The target is a DUF4286 domain-containing protein from Bacteroidota.

Target sequence: MIIYNVTVKVESDIADEWVSWMKKEHMPDLMTTGLFTDSRLCRLLEQDELEGRTYVAQYFCNSIDDYNRYISDHAQGMRDKGFARFGNKFIAFRTIMEIE

Starting nanobody, numbered sequentially along the chain: QVQLVESGGGLVQAGGSLRLSCAASGNIDDVYYMGWYRQTPGSQRELVATINMGKSEYAGNTNYVDSVKGRFTISGDNAKNTVYLQMSSLKPEDTAVYYCNLLMLDESTGIFKLYWGQGTQVTVSS

A model of the two together, with the target as the first chain:
């Protein structure tokens, strides 16, 4: 089991709108690629929030091959949608993890 | 906990029509999307069509892969948690196992989960 883990720092003035967009549109868009089995959005606690809020979106894959398909076929389009909506008001850091 | 059952597959001649159905049962909560995907042996599973089954302003919105536009129509029945695929002007290249899926939000945990059916064979002969 693979986790596509996206840590996002979001400027405070757009954070509520960004969370709403994530849950209503963006996360469902990723899920409908058929490459992820589950996803969730968490707020990262115990962080300095003076420069924004930090969230973690986790997308679960059955295999590294499904992740590689997502990166190859969909990821750029999904990143373009985020930039078109919010510009540089959020910054994403991406990691890939395997469940031991 | 959630089961998806596809039906309506079979053998049909090129130019013919089929109607696929997929019914979801079990512990159903907030359904966001249902869709159809297809797969041939040795190939990756391909998106065919999706429909927004939710309650937002996007409800009823559909999406299709280019190769089926104008030939296939997806529709949904929210009351029955059922999705249909009307397939017309069928071609041999439409031959595949067709899978239904459902995207659900579990409101108690905040987790999106994708459920798959077992698939139904569609065979289009020339």

Every structure and binding outcome here is a computed prediction, not a measurement.

What happens with arginine in place of both Tyr58 in the nanobody's CDR2 and Lys113 in its CDR3?

Prediction: The pair is predicted to stabilize the complex. Tyr58 hydrogen-bonds to Glu25 on a target helix, whereas Arg58 forms salt bridges with both Glu25 and Asp29. Lys113 only grazes the target's Thr37 and Asp38, while Arg113 lies against Asp38 and pairs with its charge. Arginine's broad, positive tip plausibly suits both acidic sites, though the two contributions cannot be separated. This mutant becomes the current lead.

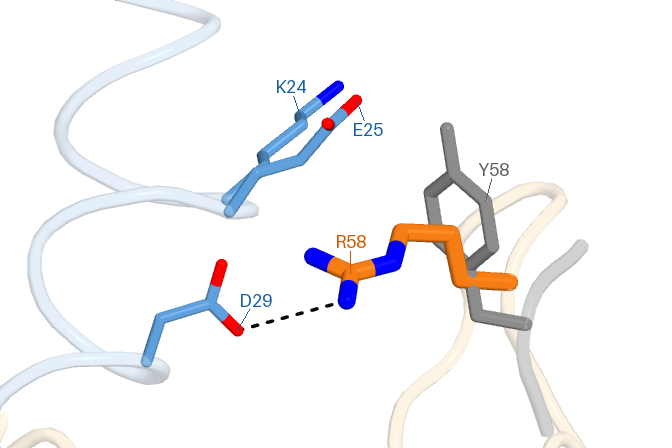
Arginine in place of Tyr58 near target Lys24, Glu25 and Asp29, with the old side chain gray, the new one orange and target residues blue. Only one of the repeated predictions is pictured each time, with dashes for its possible hydrogen bonds; the text counts only contacts that most of the models share.

How does the lead fare with tyrosine in place of Ile111, serine in place of Phe112 and tyrosine in place of Arg113, all in CDR3?

Prediction: A large predicted loss follows, and the mutant is dropped. No reliable pose emerges, so only the old contacts can guide us. Ile111 is peripheral, but Phe112 rests on the target's Lys23, Met27 and Pro28 while its backbone pairs with Ser39 on a target strand. Serine is probably too small to cover that patch, and tyrosine cannot replace Arg113's salt bridge.

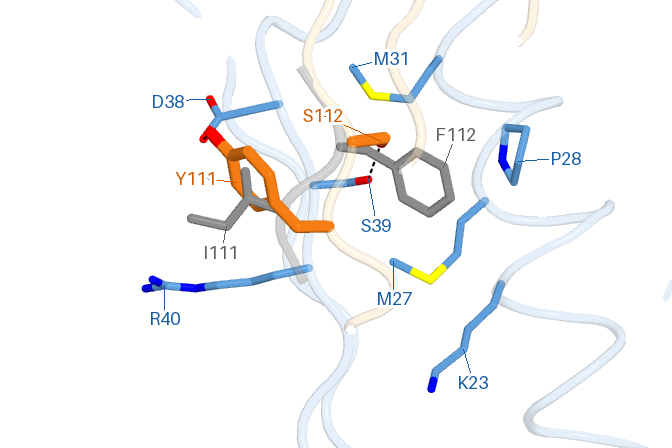
Serine in place of Phe112 and tyrosine in place of Ile111, with target Met27, Pro28 and Ser39.

What about lysine in place of Phe112 and isoleucine in place of Leu114, also in CDR3?

Prediction: These are predicted to destabilize the complex greatly, so the lead stands. The mutant cannot be placed with confidence. Lysine would bring a charge to the largely nonpolar patch under Phe112. Leu114 touches the target's Gly34 and pairs backbones with Thr37, an arrangement that isoleucine's earlier branching might disturb. Either could be responsible.

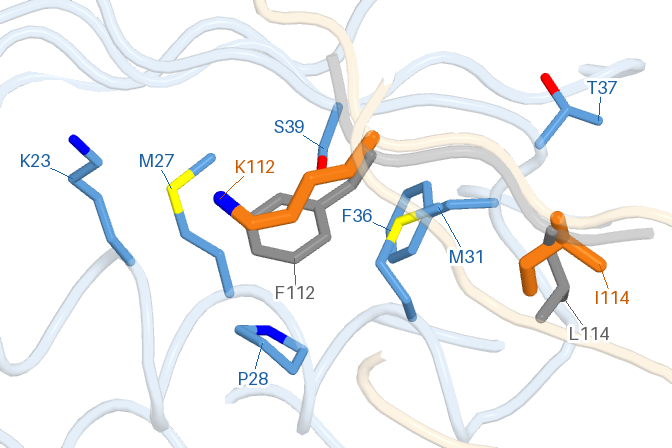
Lysine in place of Phe112 and isoleucine in place of Leu114, with target Met27, Met31 and Thr37.

What does arginine in place of Leu105, in CDR3, do alone?

Prediction: It gives a predicted gain and becomes the current lead. Leu105 has no consistent target contact, and Arg105 sits near the target's Lys23, where like charges should repel. The local contacts therefore do not explain the result. Elsewhere, the binder's Tyr33 gains a hydrogen bond to the target's Asp29, so the benefit may be indirect.

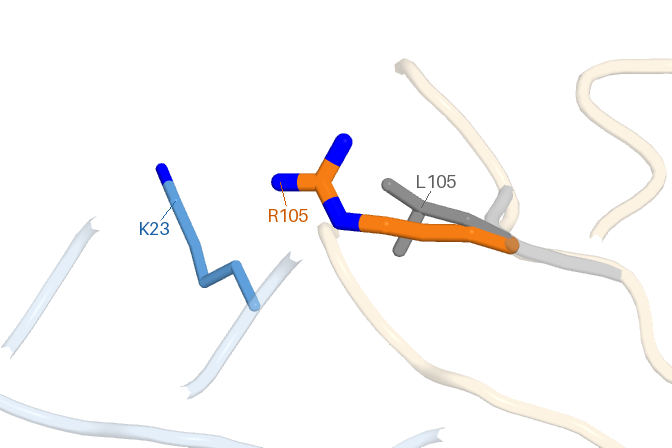
Arginine in place of Leu105, with target Lys23.

What follows from tryptophan in place of Tyr32 in CDR1, serine in place of Thr50 in CDR2 and leucine in place of Ile111?

Prediction: The result is a large predicted loss, and none is kept. Trp32 extends Tyr32's contact with the target's Pro28 to Lys23 and Lys24. Ser50 loses a faint contact with the target's Thr32, and Leu111 stays as peripheral as isoleucine. The binder's Phe112 trades Lys23 for Met31. No culprit is obvious, but broader contact at one position evidently does not ensure a better design.

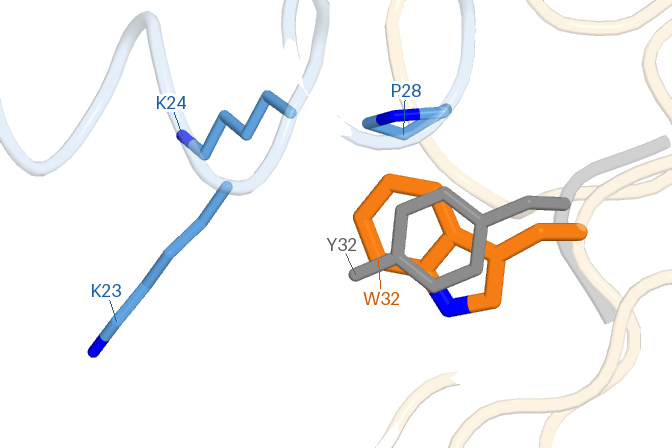
Tryptophan in place of Tyr32, with target Lys23, Lys24 and Pro28.

How do valine in place of Ile111 and tyrosine in place of Phe112 affect the lead?

Prediction: They are predicted to destabilize the complex markedly and are discarded. Val111, like isoleucine, merely brushes the target strand from Asp38 to Arg40. Tyr112 retains phenylalanine's contacts and adds a hydrogen bond to the backbone of the target's Lys23. The contacts leave the loss unexplained, although burying a hydroxyl can cost more than one hydrogen bond repays.

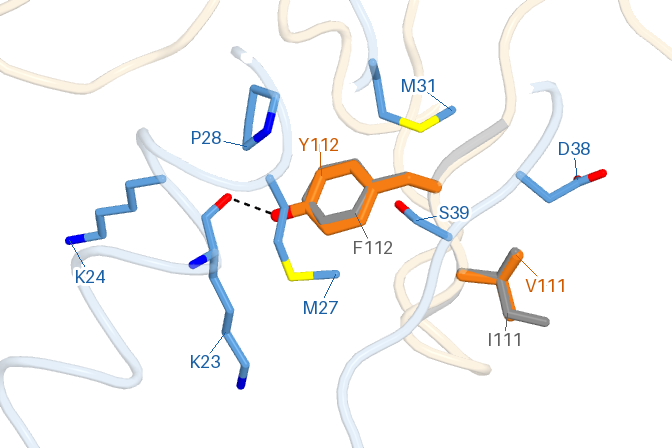
Tyrosine in place of Phe112 and valine in place of Ile111, with target Lys23, Met27 and Asp38.

What is the effect of serine in place of Thr50 by itself?

Prediction: This substitution brings a large predicted loss, so threonine stays. The light touch on the target's Thr32 disappears, while the binder's Phe112 picks up Met31. That hardly accounts for so large an effect; threonine's methyl group may help support the nanobody's binding face. Ser50 could thus explain the loss in the earlier mutant containing Trp32.

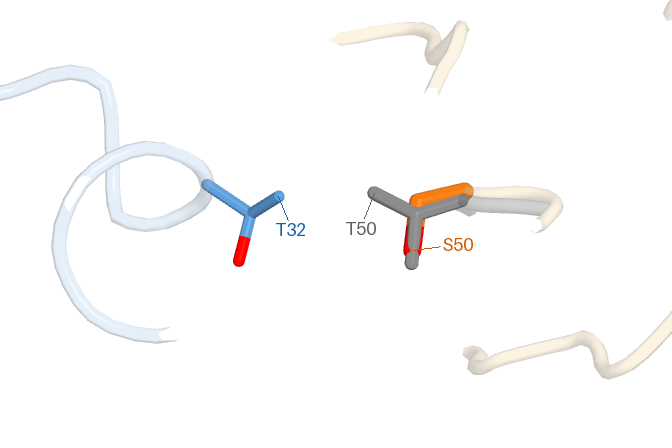
Serine in place of Thr50, with target Thr32.

How does the lead respond to arginine in place of Tyr32, tyrosine in place of Arg105 and asparagine in place of Leu114?

Prediction: Together they are predicted to stabilize the complex, and all three enter the current lead. Arg32 exchanges contact with the target's Pro28 for a hydrogen bond to the Lys23 backbone. Tyr105 removes the like-charge pairing, lying against Lys23 and hydrogen-bonding to it. Asn114 gives up Gly34 but keeps the backbone pairing with Thr37 and adds hydrogen bonds to the backbones of Met31 and Phe36. Its small amide seems suited to this spot, where the target's helix gives way to a loop. The binder's Phe112 also gains Met31, while Tyr33 loses its bond to Asp29. No single substitution can take the credit.

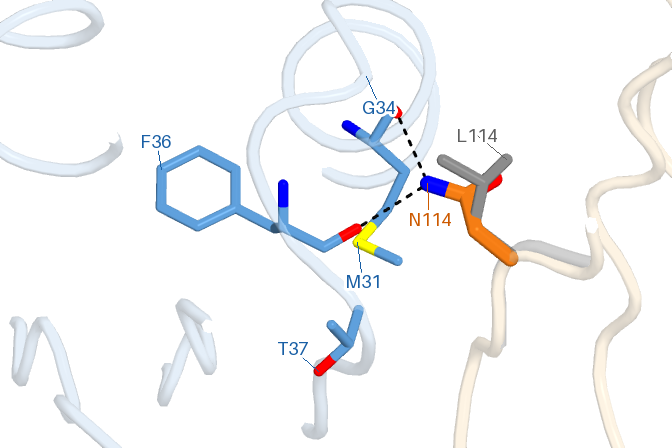
Asparagine in place of Leu114, with target Met31, Gly34, Phe36 and Thr37.

What happens with lysine in place of Arg113 and tryptophan in place of Asn114?

Prediction: The predicted loss is large, and the lead is unchanged. Lys113 still touches the target's Asp38 but forms no salt bridge. Trp114 keeps the bonds to Met31 and Thr37 and leans on Met31 and Thr32, but loses the bond to Phe36. Its bulk may shift the nanobody, since binder Tyr33 loses contact with Pro28, framework Tyr37 its hydrogen bond to Thr32, and framework Gln44 its packing against Arg69.

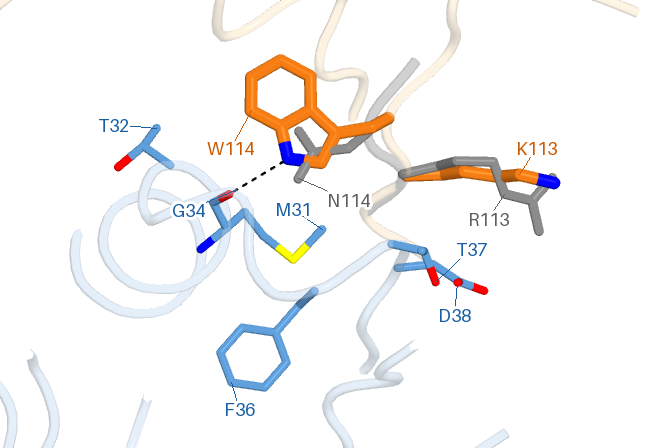
Tryptophan in place of Asn114 and lysine in place of Arg113, with target Met31, Thr32 and Asp38.

What does leucine in place of Phe112 do on its own?

Prediction: It is predicted to destabilize the complex and is not kept. Leu112 preserves contact with the target's Met27, Pro28 and Met31 and the Ser39 pairing, but no longer reaches Lys23. The bond to the Lys23 backbone passes from binder Arg32 to Tyr105, and Ile111 settles against Asp38. Leucine has suitable nonpolar chemistry but apparently covers the patch less fully than the ring.

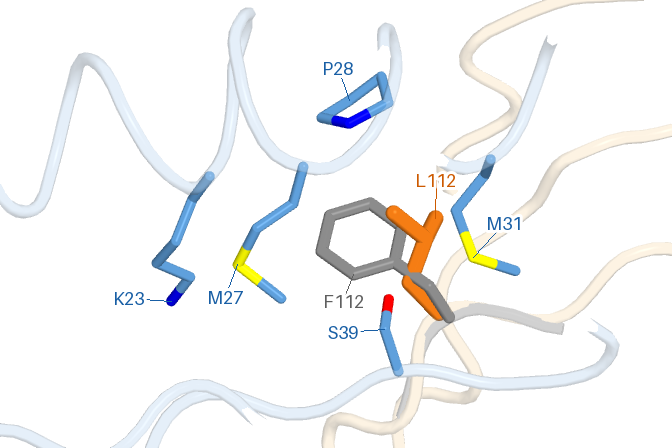
Leucine in place of Phe112, with target Lys23, Met27, Pro28 and Met31.

What if leucine in place of Phe112 comes with leucine in place of Arg32 and asparagine in place of Arg58?

Prediction: This mutant shows a predicted loss and is set aside. Leu32 touches the target's Pro28 instead of bonding to Lys23, and Asn58, shorter and neutral, loses both salt bridges. Leu112 again misses Lys23, with the same new contacts from binder Tyr105 and Ile111. Because Leu112 alone already gives a loss, the cost of the other two is uncertain.

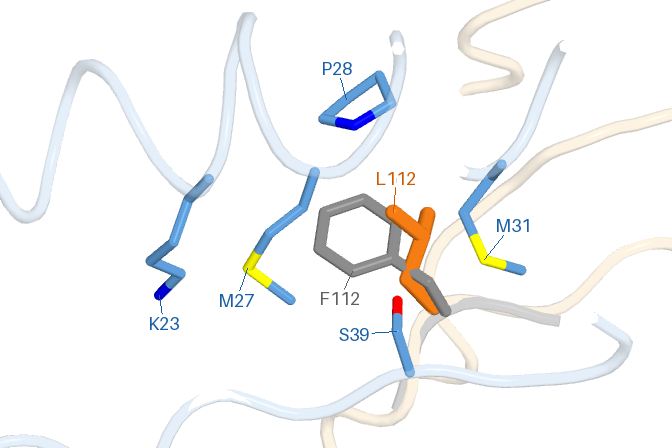
Leucine in place of Phe112 in the triple mutant, with target Met27, Pro28 and Met31.

How do tryptophan in place of Arg58, phenylalanine in place of Tyr105 and methionine in place of Arg113 fare?

Prediction: They are predicted to destabilize the complex substantially, and the lead holds. Trp58 makes no lasting contact with the target's Glu25 or Asp29. Phe105, lacking the hydroxyl, lets go of Lys23. Met113 touches Asp38 but has no charge to pair with it. These charged target residues seem to need polar partners, though the blame cannot be apportioned.

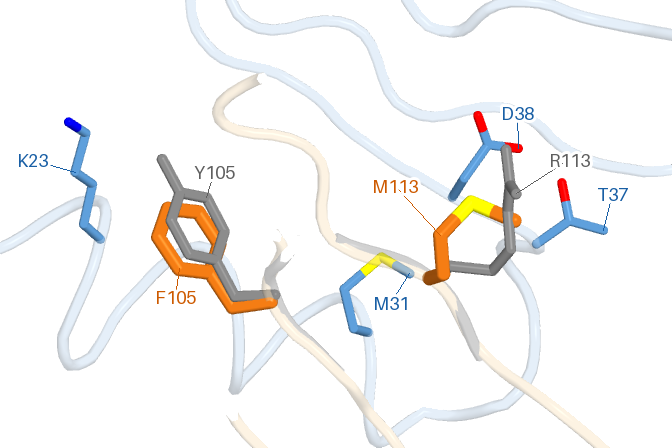
Methionine in place of Arg113 and phenylalanine in place of Tyr105, with target Lys23 and Asp38.

What about tryptophan in place of Arg58, threonine in place of Phe112 and phenylalanine in place of Arg113?

Prediction: A large predicted loss rules this mutant out. It has no dependable pose, so any explanation is tentative. Neither new aromatic residue can form the salt bridges to the target's Glu25, Asp29 and Asp38, and threonine offers little surface to the patch around Met27.

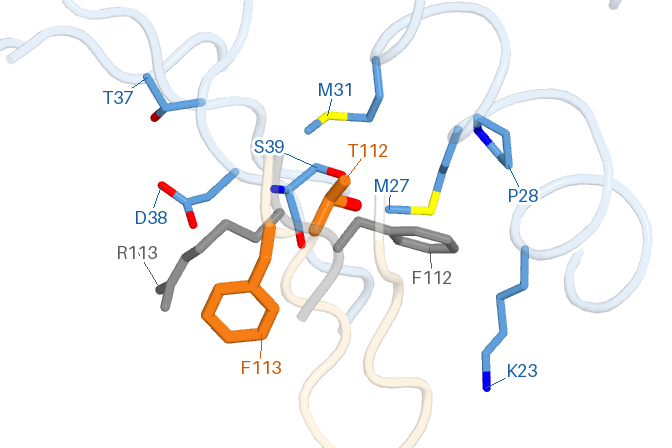
Threonine in place of Phe112 and phenylalanine in place of Arg113, laid onto the earlier design's pose, with target Met27, Pro28 and Asp38.

What results from lysine in place of Phe112 and arginine in place of Asn114?

Prediction: The pair is predicted to destabilize the complex severely and is not adopted. As with the earlier Lys112 mutant, the binding mode is unresolved. Lysine probably suits the nonpolar patch poorly, and arginine may be too long to reproduce asparagine's bonds to the target's Met31 and Phe36.

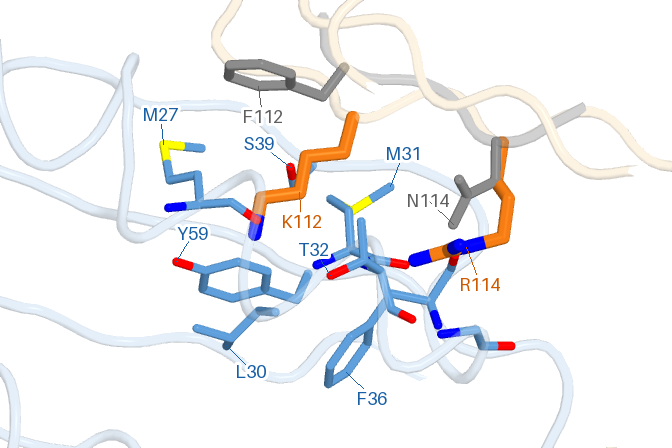
Lysine in place of Phe112 and arginine in place of Asn114, laid onto the earlier design's pose, with target Met27, Met31 and Phe36.

What does glutamine in place of Tyr33, in CDR1, do?

Prediction: The outcome is a predicted loss, so tyrosine remains. Tyr33 spans Pro28 and Thr32 on the target helix. Gln33 still touches Thr32 and adds a hydrogen bond to it, but leaves Pro28. An aromatic ring against proline appears to be worth more here than the new bond.

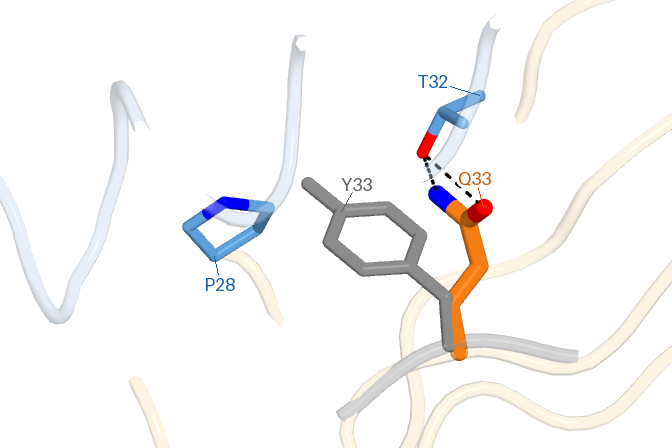
Glutamine in place of Tyr33, with target Pro28 and Thr32.

How does glutamate in place of Tyr105 affect the lead?

Prediction: It is predicted to destabilize the complex and is not carried forward. Glu105 forms a salt bridge with the target's Lys23, replacing tyrosine's hydrogen bond and packing. An exposed ion pair competes with water and may not repay the lost ring contact. Since arginine here outperformed leucine, charge matching alone does not explain this position.

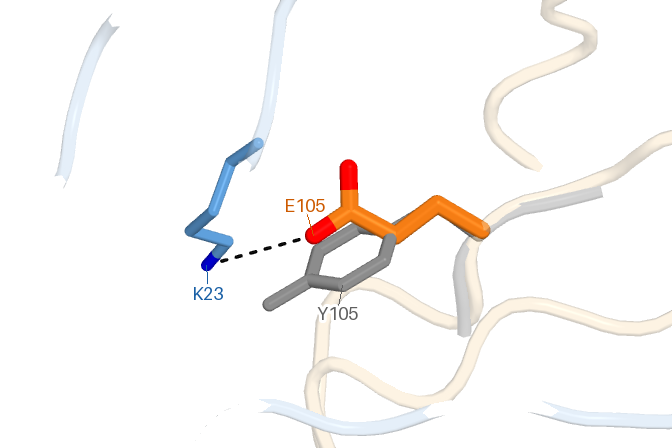
Glutamate in place of Tyr105, with target Lys23.

The best design overall carries Arg32, Arg58, Tyr105, Arg113 and Asn114. It shows a large predicted gain over the starting nanobody, and its interface is modelled with confidence.

Final sequence: QVQLVESGGGLVQAGGSLRLSCAASGNIDDVRYMGWYRQTPGSQRELVATINMGKSERAGNTNYVDSVKGRFTISGDNAKNTVYLQMSSLKPEDTAVYYCNLLMYDESTGIFRNYWGQGTQVTVSS

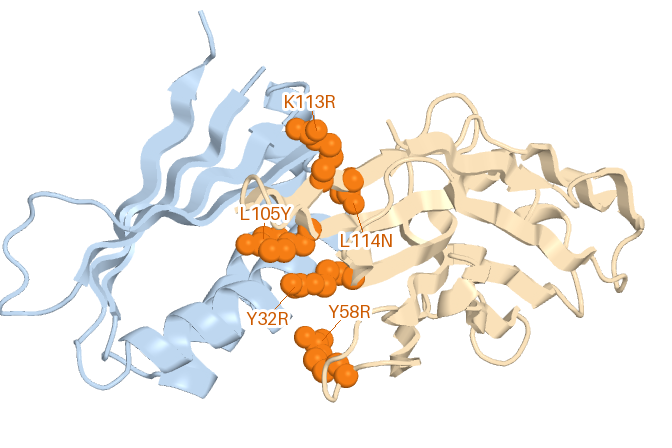
The final complex, with the target pale blue, the binder pale orange and side chains that differ from the start as orange spheres.

The predictions favor a binder that covers the nonpolar face of the target's helix and pairs with the neighboring strand. Binder Phe112 does both, and every mutant replacing it fares worse. Tyr33 and Leu103 add cover around the target's Pro28, while framework Tyr37, Gln44, Arg45 and Trp116 extend the interface to its Thr32, Arg69 and Gly34.

Around that core, the predictions favor arginine at binder positions 58 and 113, facing the target's Glu25, Asp29 and Asp38, and tyrosine at 105 against Lys23. Arg32 and the compact Asn114 supply hydrogen bonds to the target backbone, though these two and both acid-facing arginines were only tested in combinations.

The predictions argue against small or charged residues at binder position 112, bulk at 114, neutral replacements at 58 and 113, and trimming Thr50 to serine. They also caution against trading the rings of Tyr33 or Tyr105 for a polar contact alone.